Substitutions in a minibinder against a bacterial kinase

The binder covers a mostly helical surface of a kinase from the Terrabacteria group, where exposed aromatic and aliphatic side chains lie among arginines, next to a short strand. The starting design, a 66-residue minibinder, meets this surface with an N-terminal loop and two helices. All structures and binding outcomes described here come from computation, and none has been measured.

Target sequence: MYLLVGLPGSGKTTKARQLEVEAPALRLTLDEWMIPLFRRNVQAERDALEGRLIWIALRALQLHTNAILDFGFWSKDERSSLRWFARQIGAKSQVIYLPIDPETQRRRIQNRFAEAPEQTWPMSEEELTKWRAFFQEPDEAELHGTVLEDAPQGYASWSAWAASRWPSLPAAAN

Starting binder sequence: MLFDFSEFAKFLDREQLEKFLRQLAKLYANSRNAQHRKFLRKLFDYFHKNNDFAGFDAFDFYRFYR

In silico complex, binder last:
Amino acid sequence: MYLLVGLPGSGKTTKARQLEVEAPALRLTLDEWMIPLFRRNVQAERDALEGRLIWIALRALQLHTNAILDFGFWSKDERSSLRWFARQIGAKSQVIYLPIDPETQRRRIQNRFAEAPEQTWPMSEEELTKWRAFFQEPDEAELHGTVLEDAPQGYASWSAWAASRWPSLPAAAN
Amino acid sequence: MLFDFSEFAKFLDREQLEKFLRQLAKLYANSRNAQHRKFLRKLFDYFHKNNDFAGFDAFDFYRFYR
């Protein structure tokens, strides 16, 4: 299971398309589903679709089909929960981080929307700044797939944490 | 089993569910990997067999099935 991690404009989808062929792996790019389904970028609809696509990816892994999640995964807890799920299935996970500086990001987002508005979402400067502030850069343990921390205090397991984060993802009994 | 369809449909209306199935069929049609195609066919058959996708374009479905 591949987790593509990066801010908008970092080139995650280009990397995901390369891995789709090279691994091979089933590529789940969130925006390719969001745009035709909703035609708007609302957080509740994103969260619901994310949970459904994660479920598809986990079922694929259980059936020996590799998967790519191209969602962004800006929080460490999101990444840790999915790394945990892969371990429960007996599958490997790999965090693939694509860093981007603010100036390059702004330029790429503006160009992407200008060239293909039907395939992208517009983003304000305020949104870009907010998302950069919430972004949690992957650490060495995540990049090397070594240590997996326990679920945050207040959660019995990563399964319980993930069910809170993605209500559309059924909690696994583990 | 694979999906509880009632839970899946909770967040999508009938038109959105049809669009979701079209995206699944597109993913199948673009896959060159036999194992990926086998997995995606199982998902598509599950949704289609249950008749939960009223208004689904059967022409797009038949292009998915060869």
């Amino acid at each position: 299971m591949y987790l593509l991690v990066g801010l908008p404009g970092s080139g995650k989808t280009t990397k995901a398309r390369q891995l789709e062929v090279e691994a091979p792996a089933l590529r789940l790019t969130l925006d390719e589903w969001m745009i035709p389904l909703f035609r708007r970028n609302v957080q509740a609809e994103r969260d619901a679709l994310e949970g459904r696509l994660i479920w598809i990816a986990l079922r694929a892994l259980q059936l020996h089909t590799n998967a790519i999640l191209d969602f962004g995964f800006w929080s460490k807890d999101e990444r840790s929960s999915l790394r945990w799920f892969a371990r429960q299935i007996g599958a490997k996970s790999q965090v693939i981080y694509l860093p981007i500086d603010p100036e390059t990001q702004r330029r790429r987002i503006q160009n992407r929307f200008a060239e293909a508005p039907e395939q992208t979402w517009p983003m304000s400067e305020e949104e870009l700044t907010k998302w950069r502030a919430f972004f949690q850069e992957p650490d060495e343990a995540e990049l090397h797939g070594t240590v997996l921390e326990d679920a945050p205090q207040g959660y019995a397991s990563w399964s319980a944490w993930a069910a809170s984060r993605w209500p559309s993802l059924p909690a696994a009994a583990n | 089993m694979l999906f509880d369809f009632s839970e899946f449909a909770k967040f999508l209306d009938r038109e959105q569910l049809e669009k979701f199935l079209r995206q699944l069929a597109k993913l199948y049609a673009n896959s060159r990997n036999a194992q990926h195609r086998k997995f995606l066919r199982k998902l598509f058959d599950y949704f289609h067999k249950n008749n939960d996708f009223a208004g689904f374009d059967a022409f797009d479905f038949y292009r998915f099935y060869r």

The binder's first helix lays F20 and L24 against target W33, while its second brings F39 and L43 to target I56. The loop runs past target R52, W55 and R59. Every substitution is in the binder, and each mutant is compared with the parent, the best design up to that point.

F8L is expected to make no real difference. In the loop, binder F8 rests on target R52, and leucine keeps that contact while reaching W55 and I56. Binder L2, however, leaves target W55 and R59, which may offset the gain. The starting design remains the parent.

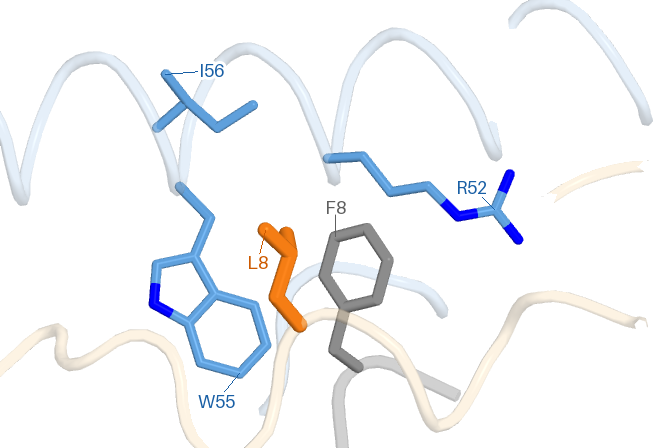
F8L near target R52, W55 and I56, with the old binder overlaid on the new pose; close-ups show old side chains in gray, new ones in orange and target residues in blue. Here and below, any dashes link polar atoms that lie close in one sampled model; a bond that most other predictions lack is treated as absent in the text.

F20A is expected to hurt binding, and it is not kept. Binder F20 projects from the first helix onto target W33, L37 and L49. The mutant cannot be placed reliably on the target, plausibly because a methyl group is too small to cover this hydrophobic patch.

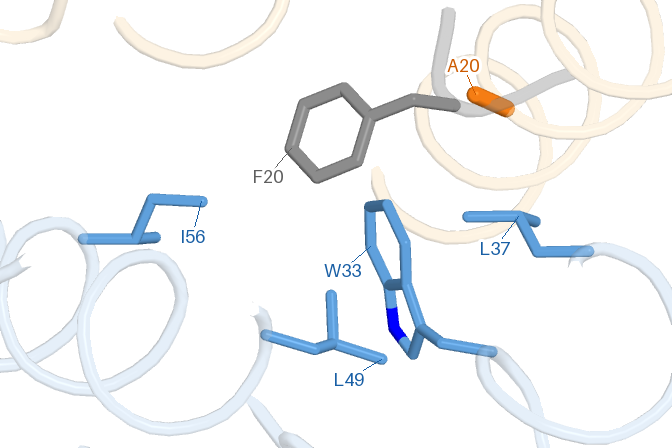
F20A with target W33, L37, L49 and I56.

For L2F+F11Y+Q23V, the expected effect is neutral, so the parent stands. Binder F2 retains target R59 but not W55, and Y11 lies on target A48 and S168 as phenylalanine did. In the first helix, V23 gives up glutamine's hydrogen bond to the target E32 backbone but still covers W33 and P36.

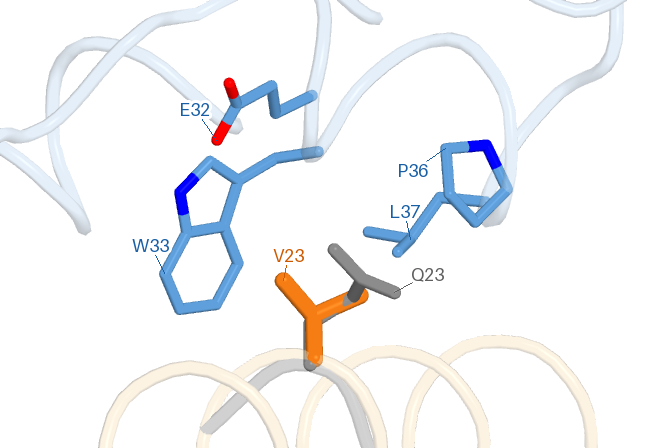
Q23V with target E32, W33, P36 and L37.

K10W+F11P is expected to help and becomes the parent. Binder K10 had no stable contact, whereas W10 lies against target R52, an exchange that may trade charge repulsion for favorable packing of an aromatic ring on arginine. P11 leaves target A48 and S168 and only grazes R52, but may stiffen the loop. Binder F3 also gains target L58 and F85, while L2 leaves W55 and R59. Neither substitution can be credited alone.

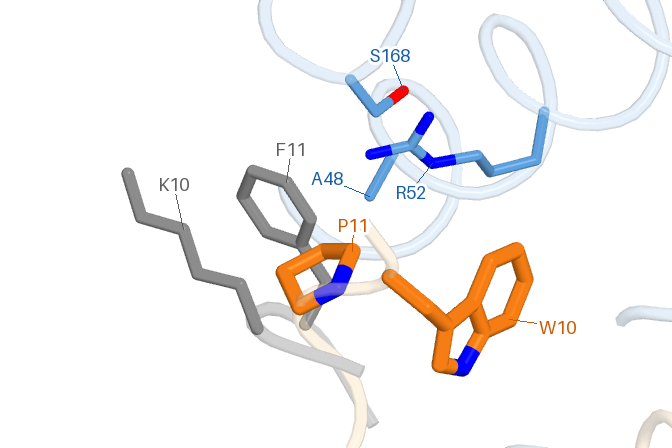
K10W+F11P with target A48, R52 and S168.

With D4V+E7Q, predicted binding stays about level, and the pair is dropped. Binder V4 only brushes target W55, and Q7 settles more firmly on P170 than glutamate did. The backbone of binder F3 gains hydrogen bonds to target R59 and Q62, but binder L43 loses W55.

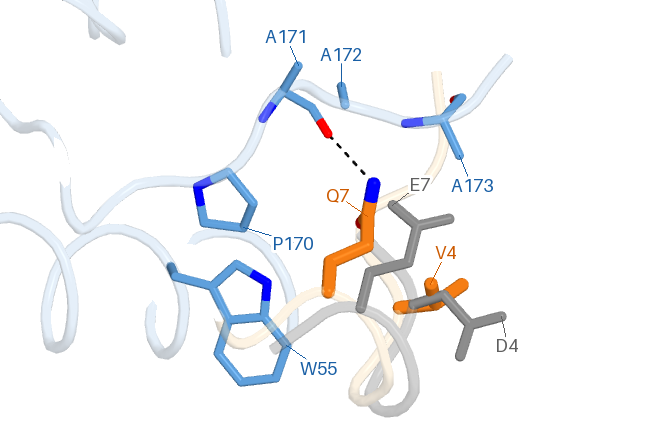
D4V+E7Q with target W55 and P170 through A173.

L2R+F8V+Q23V is expected to help, and all three substitutions are carried forward. Binder V8 keeps target R52 and W55 and adds S168, while V23 preserves the packing on W33 and P36. R2, replacing a leucine that made little contact, sits near the like charge of target R59, which is hardly an advantage in itself. The benefit may come from how the loop settles, since binder F3 adds target R59 and I89 and the D4 backbone bonds to W55.

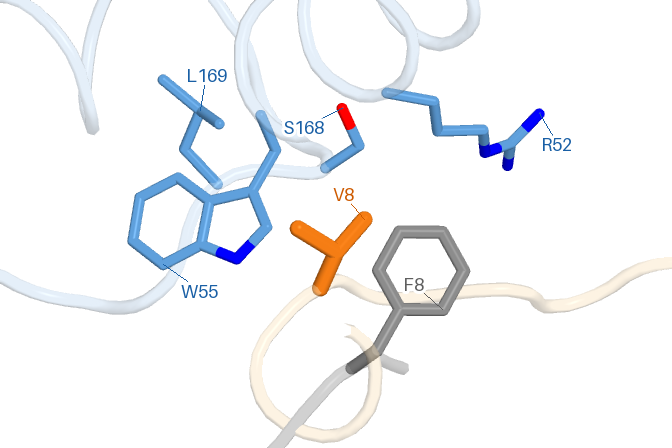
F8V with target R52, W55, S168 and L169.

F3L probably hurts predicted binding and is set aside. In the parent, binder F3 fills a site formed by target W55, L58, R59, Q62, F85 and I89. Of these, leucine keeps only W55 and L58, though it adds A172. The backbone hydrogen bonds from binder D4 to target W55 and binder A9 to target R52 also disappear, suggesting that the phenyl ring positions the surrounding loop.

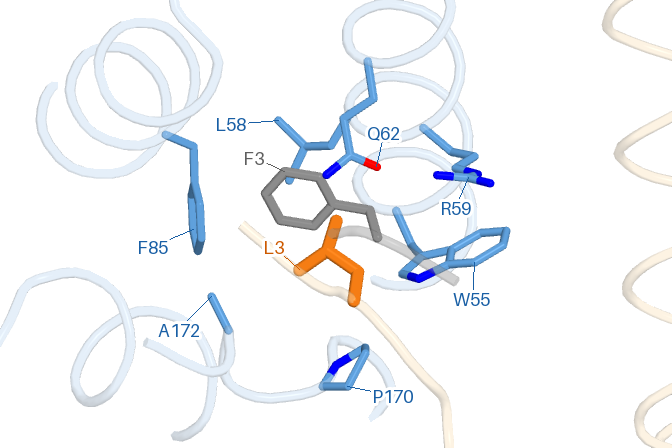
F3L with target W55, L58, R59, Q62, F85, P170 and A172.

D4F, too, is expected to hurt, leaving the parent in place. The backbone hydrogen bond from binder position 4 to target W55 is lost, and the new ring scarcely reaches that residue. Binder F3 also loses target R59. Because phenylalanine has the same backbone groups as aspartate, the lost bond points to a shift in the loop.

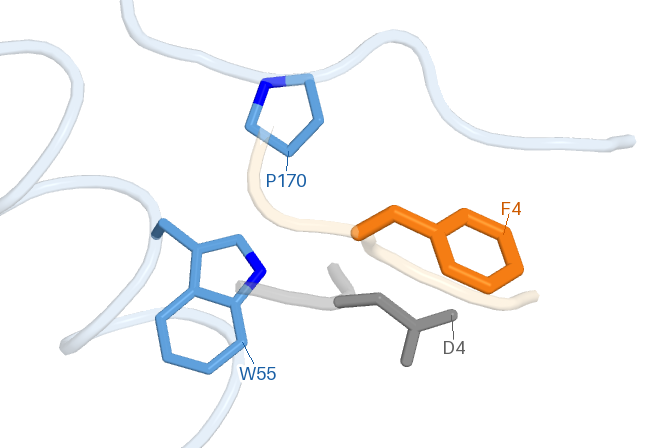
D4F with target W55 and P170, the old binder overlaid on the new pose.

The prediction for D4F+F5G+A29F is that it hurts, and it is discarded. Binder F4 merely skims target R52, G5 loses phenylalanine's contact with R59, and position 29 in the first helix has no stable contact before or after. Binder F3 pulls away from target L58, R59 and Q62.

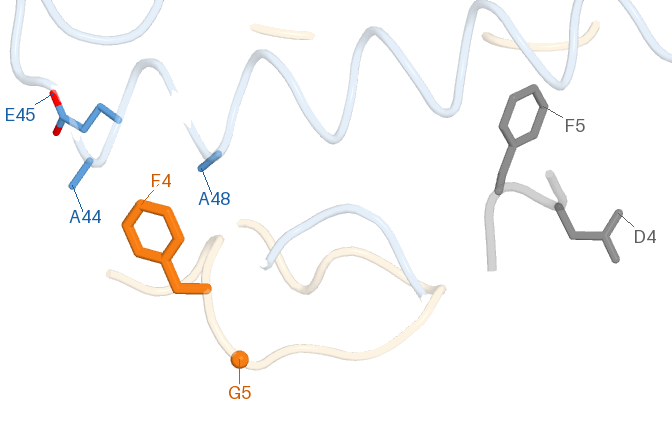
D4F+F5G with target A44, E45 and A48, the old binder overlaid on the new pose.

D4F+F5G on its own is expected to hurt severely and is not adopted. Binder F4 now lies on target W55 and L58, while F3 loses both, along with R59. The new ring appears to displace its neighbor, perhaps aided by the flexibility of G5. The contacts do not explain why adding A29F softens the loss.

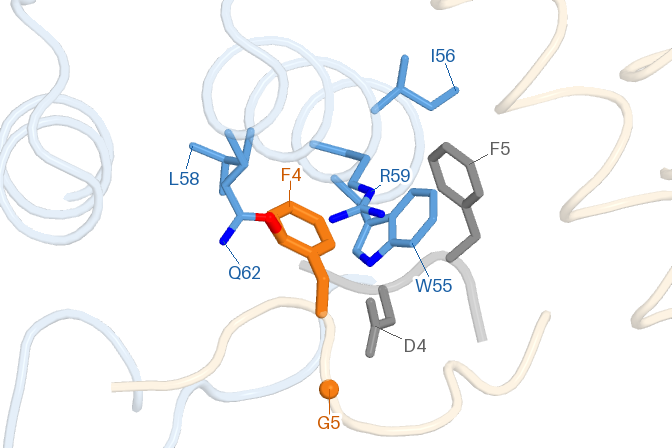
D4F+F5G with target W55, I56, L58, R59 and Q62.

M1W is expected to hurt, so methionine stays. Binder M1 lies on target W84 and F85, with a backbone hydrogen bond to Q62. Tryptophan abandons these for target W55, and binder F3 loses R59 and I89. A flexible chain may fit this edge of the site better than a broad, rigid ring.

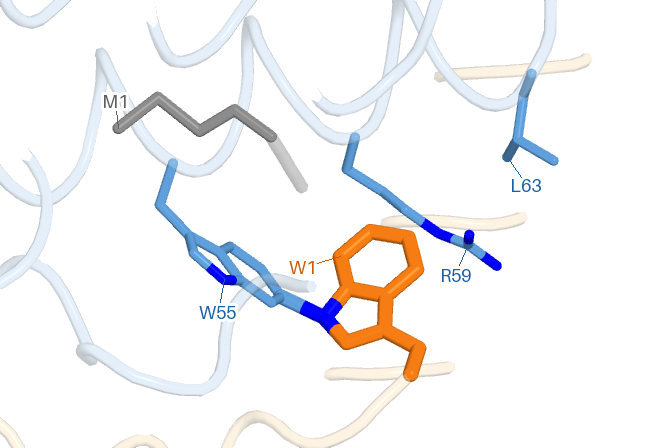
M1W with target W55, R59 and L63, the old binder overlaid on the new pose.

M1V+F3Y should hurt considerably, according to the prediction, and the parent is retained. Binder V1 keeps the backbone bond to target Q62 but moves from W84 and F85 to Q88, I89 and N174. Y3 holds target L58, F85 and I89 but loses W55 and R59. Its hydroxyl may be awkward in a largely nonpolar site, although the valine could share the blame.

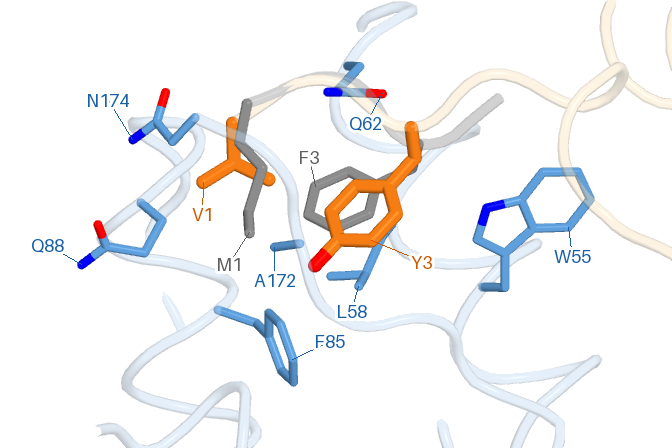
M1V+F3Y with target W55, L58, Q62, F85, Q88, A172 and N174.

F3Y+A9F+F39W is expected to hurt badly and is rejected. No dependable pose emerges, so only the parent's contacts offer clues. Besides altering the F3 ring, the mutant enlarges binder A9, whose backbone bonds to target R52 and S168, and binder F39, which sits in the second helix among target L26, I56, R59, A60 and L63. Crowding at any of these sites could be responsible.

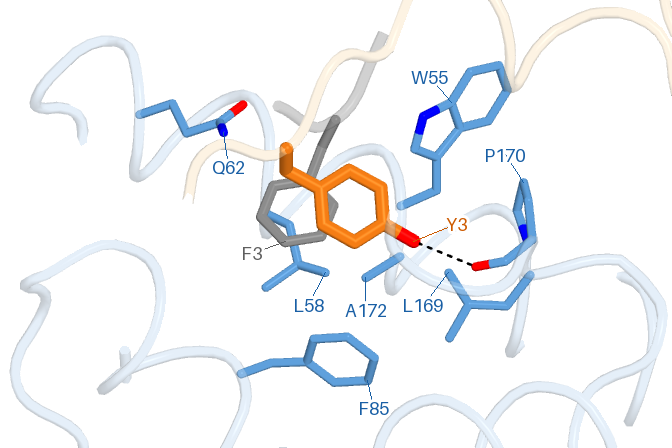
F3Y with target W55, L58, Q62, F85, L169, P170 and A172.

For F3W+A9W, the expectation is again that binding is hurt substantially, and neither is kept. Binder W3 retains target W55, L58 and Q62, but exchanges R59, F85 and I89 for L169 and P170. W9 loses alanine's backbone bonds and makes only glancing contact with target R52 and S168. The larger rings seem to prevent the loop from seating closely.

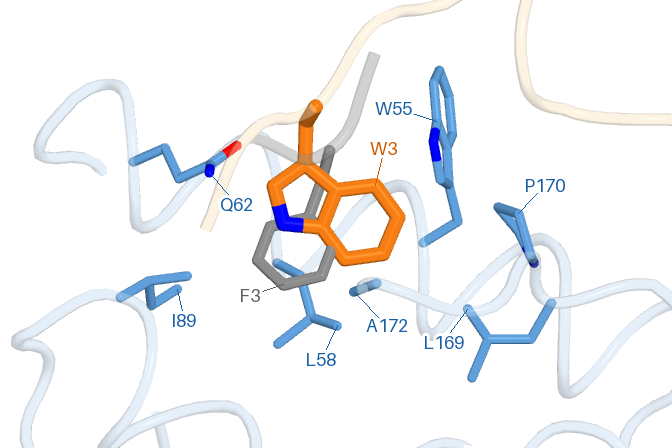
F3W with target W55, L58, Q62, I89, L169, P170 and A172.

L43E is expected to hurt greatly and is not retained. Binder L43, in the second helix, rests on target I56. Glutamate instead forms a salt bridge with target R59, and binder F3 loses its contacts with R59 and Q62. The ion pair apparently cannot repay the loss of hydrophobic packing and the disturbance to the loop.

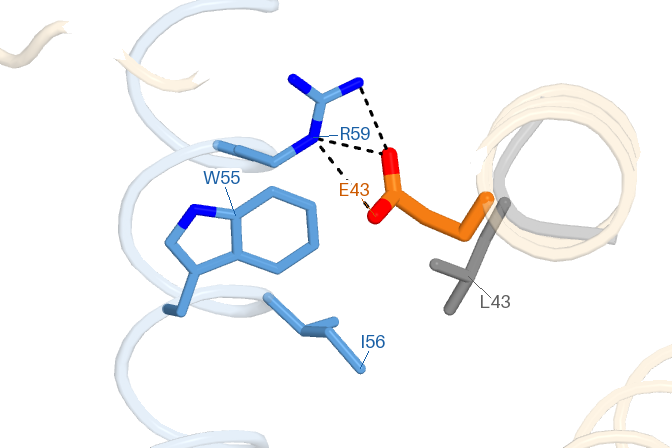
L43E with target W55, I56 and R59.

A9D+K19Y is also expected to hurt heavily, so the parent is unchanged. Its placement on the target is too uncertain to assign contacts. Aspartate puts a charge where binder A9 fits closely against target S168, and tyrosine replaces a first-helix lysine lying along target L37. Either could be the cause.

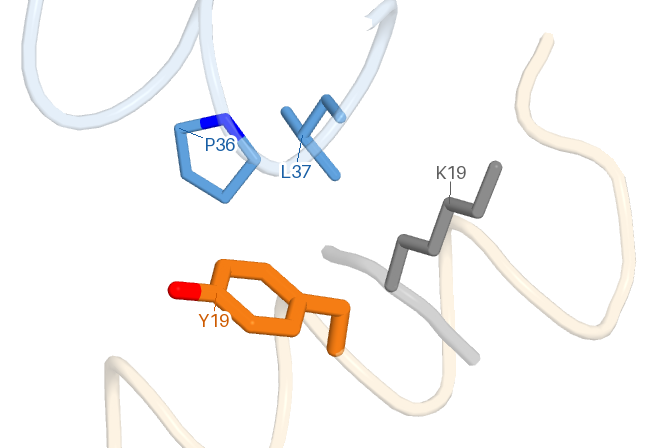
K19Y with target P36 and L37.

With F3R+F20Q, binding is expected to be hurt sharply, and the mutant is discarded. It yields no reliable pose. Polar side chains replace both the binder ring at target L58, F85 and I89 and the one at W33 and L37, presumably leaving both hydrophobic patches poorly covered.

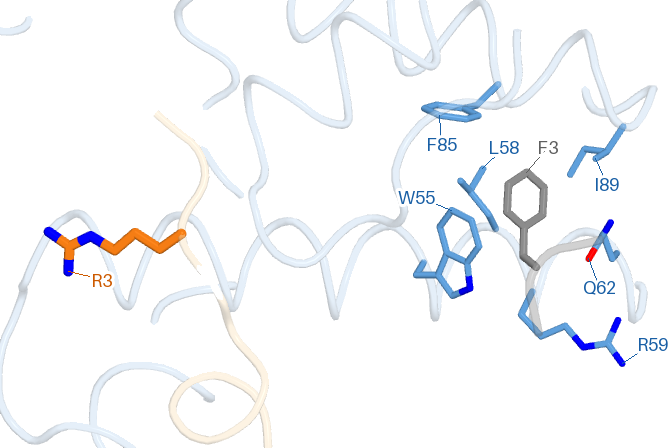
F3R with target W55, L58, R59, Q62, F85 and I89, the mutant overlaid on the earlier pose.

D60R is expected to help and gives the new parent. Binder position 60 lies in the third helix, and neither side chain makes a stable contact with the target. Binder Q35 gains a hydrogen bond to target T65, but the contacts offer no direct explanation for the improvement.

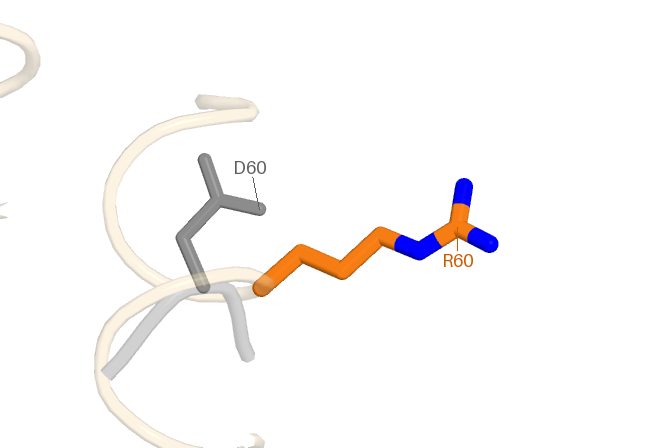
D60R, with the old binder overlaid on the new pose and no target residue close enough to draw.

D4F+F5G+F47I is expected to hurt by a wide margin and is not carried forward. Binder F4 packs on target W55 without the backbone bond, G5 loses R59, and M1 detaches from Q62, W84 and F85. Position 47 in the second helix has no stable target contact with either side chain, so a dislodged N-terminus is the likelier cause.

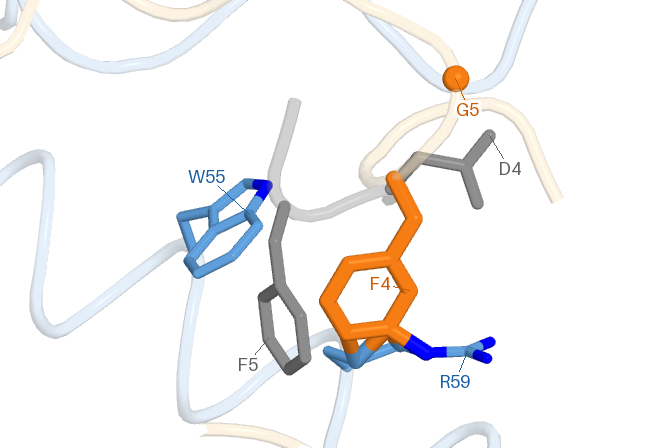
D4F+F5G with target W55 and R59.

The best design overall carries L2R+F8V+K10W+F11P+Q23V+D60R. It is predicted to bind far better than the starting design, with a confidently modelled interface.

Final binder sequence: MRFDFSEVAWPLDREQLEKFLRVLAKLYANSRNAQHRKFLRKLFDYFHKNNDFAGFDAFRFYRFYR

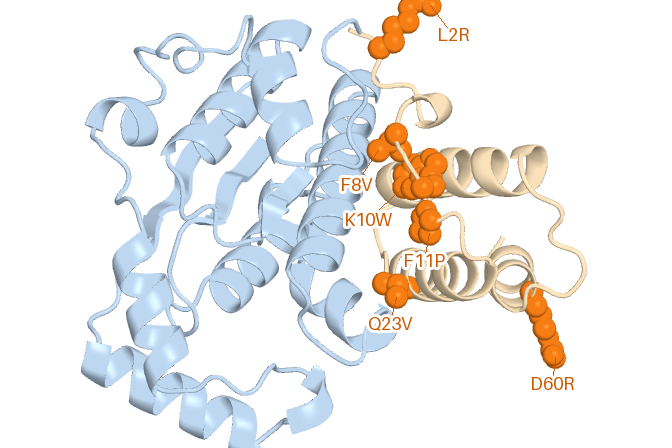
The final complex, with the target in pale blue, the binder in pale orange and side chains that differ from the start as orange spheres.

The predictions favor a binder that covers this target's hydrophobic patches with closely fitted side chains. In the loop, phenylalanine at position 3 suits the site around target W55, L58, F85 and I89, with M1 beside it on W84 and F85. D4 and a small A9 accompany backbone hydrogen bonds to target W55, R52 and S168, and F5 rests on R59. V8, W10 and P11 gather around target R52, although their benefit appears only in combinations. In the helices, the predictions favor a large hydrophobic ring at binder position 20 for target W33, L37 and L49, and a nonpolar side chain at 43 for target I56. Binder F39 stays packed between target L26 and L63, position 23 accepts valine, and arginine is preferred to aspartate at 60, away from the interface.

The predictions disfavor shrinking F20, putting a charge at 43, and placing bulky rings at binder positions 1 or 4. Every mutant that replaces F3, F5 or A9 also fares worse, though only tentatively for F3L and otherwise alongside other substitutions. A new contact or salt bridge appears to be worth little if it unseats the loop.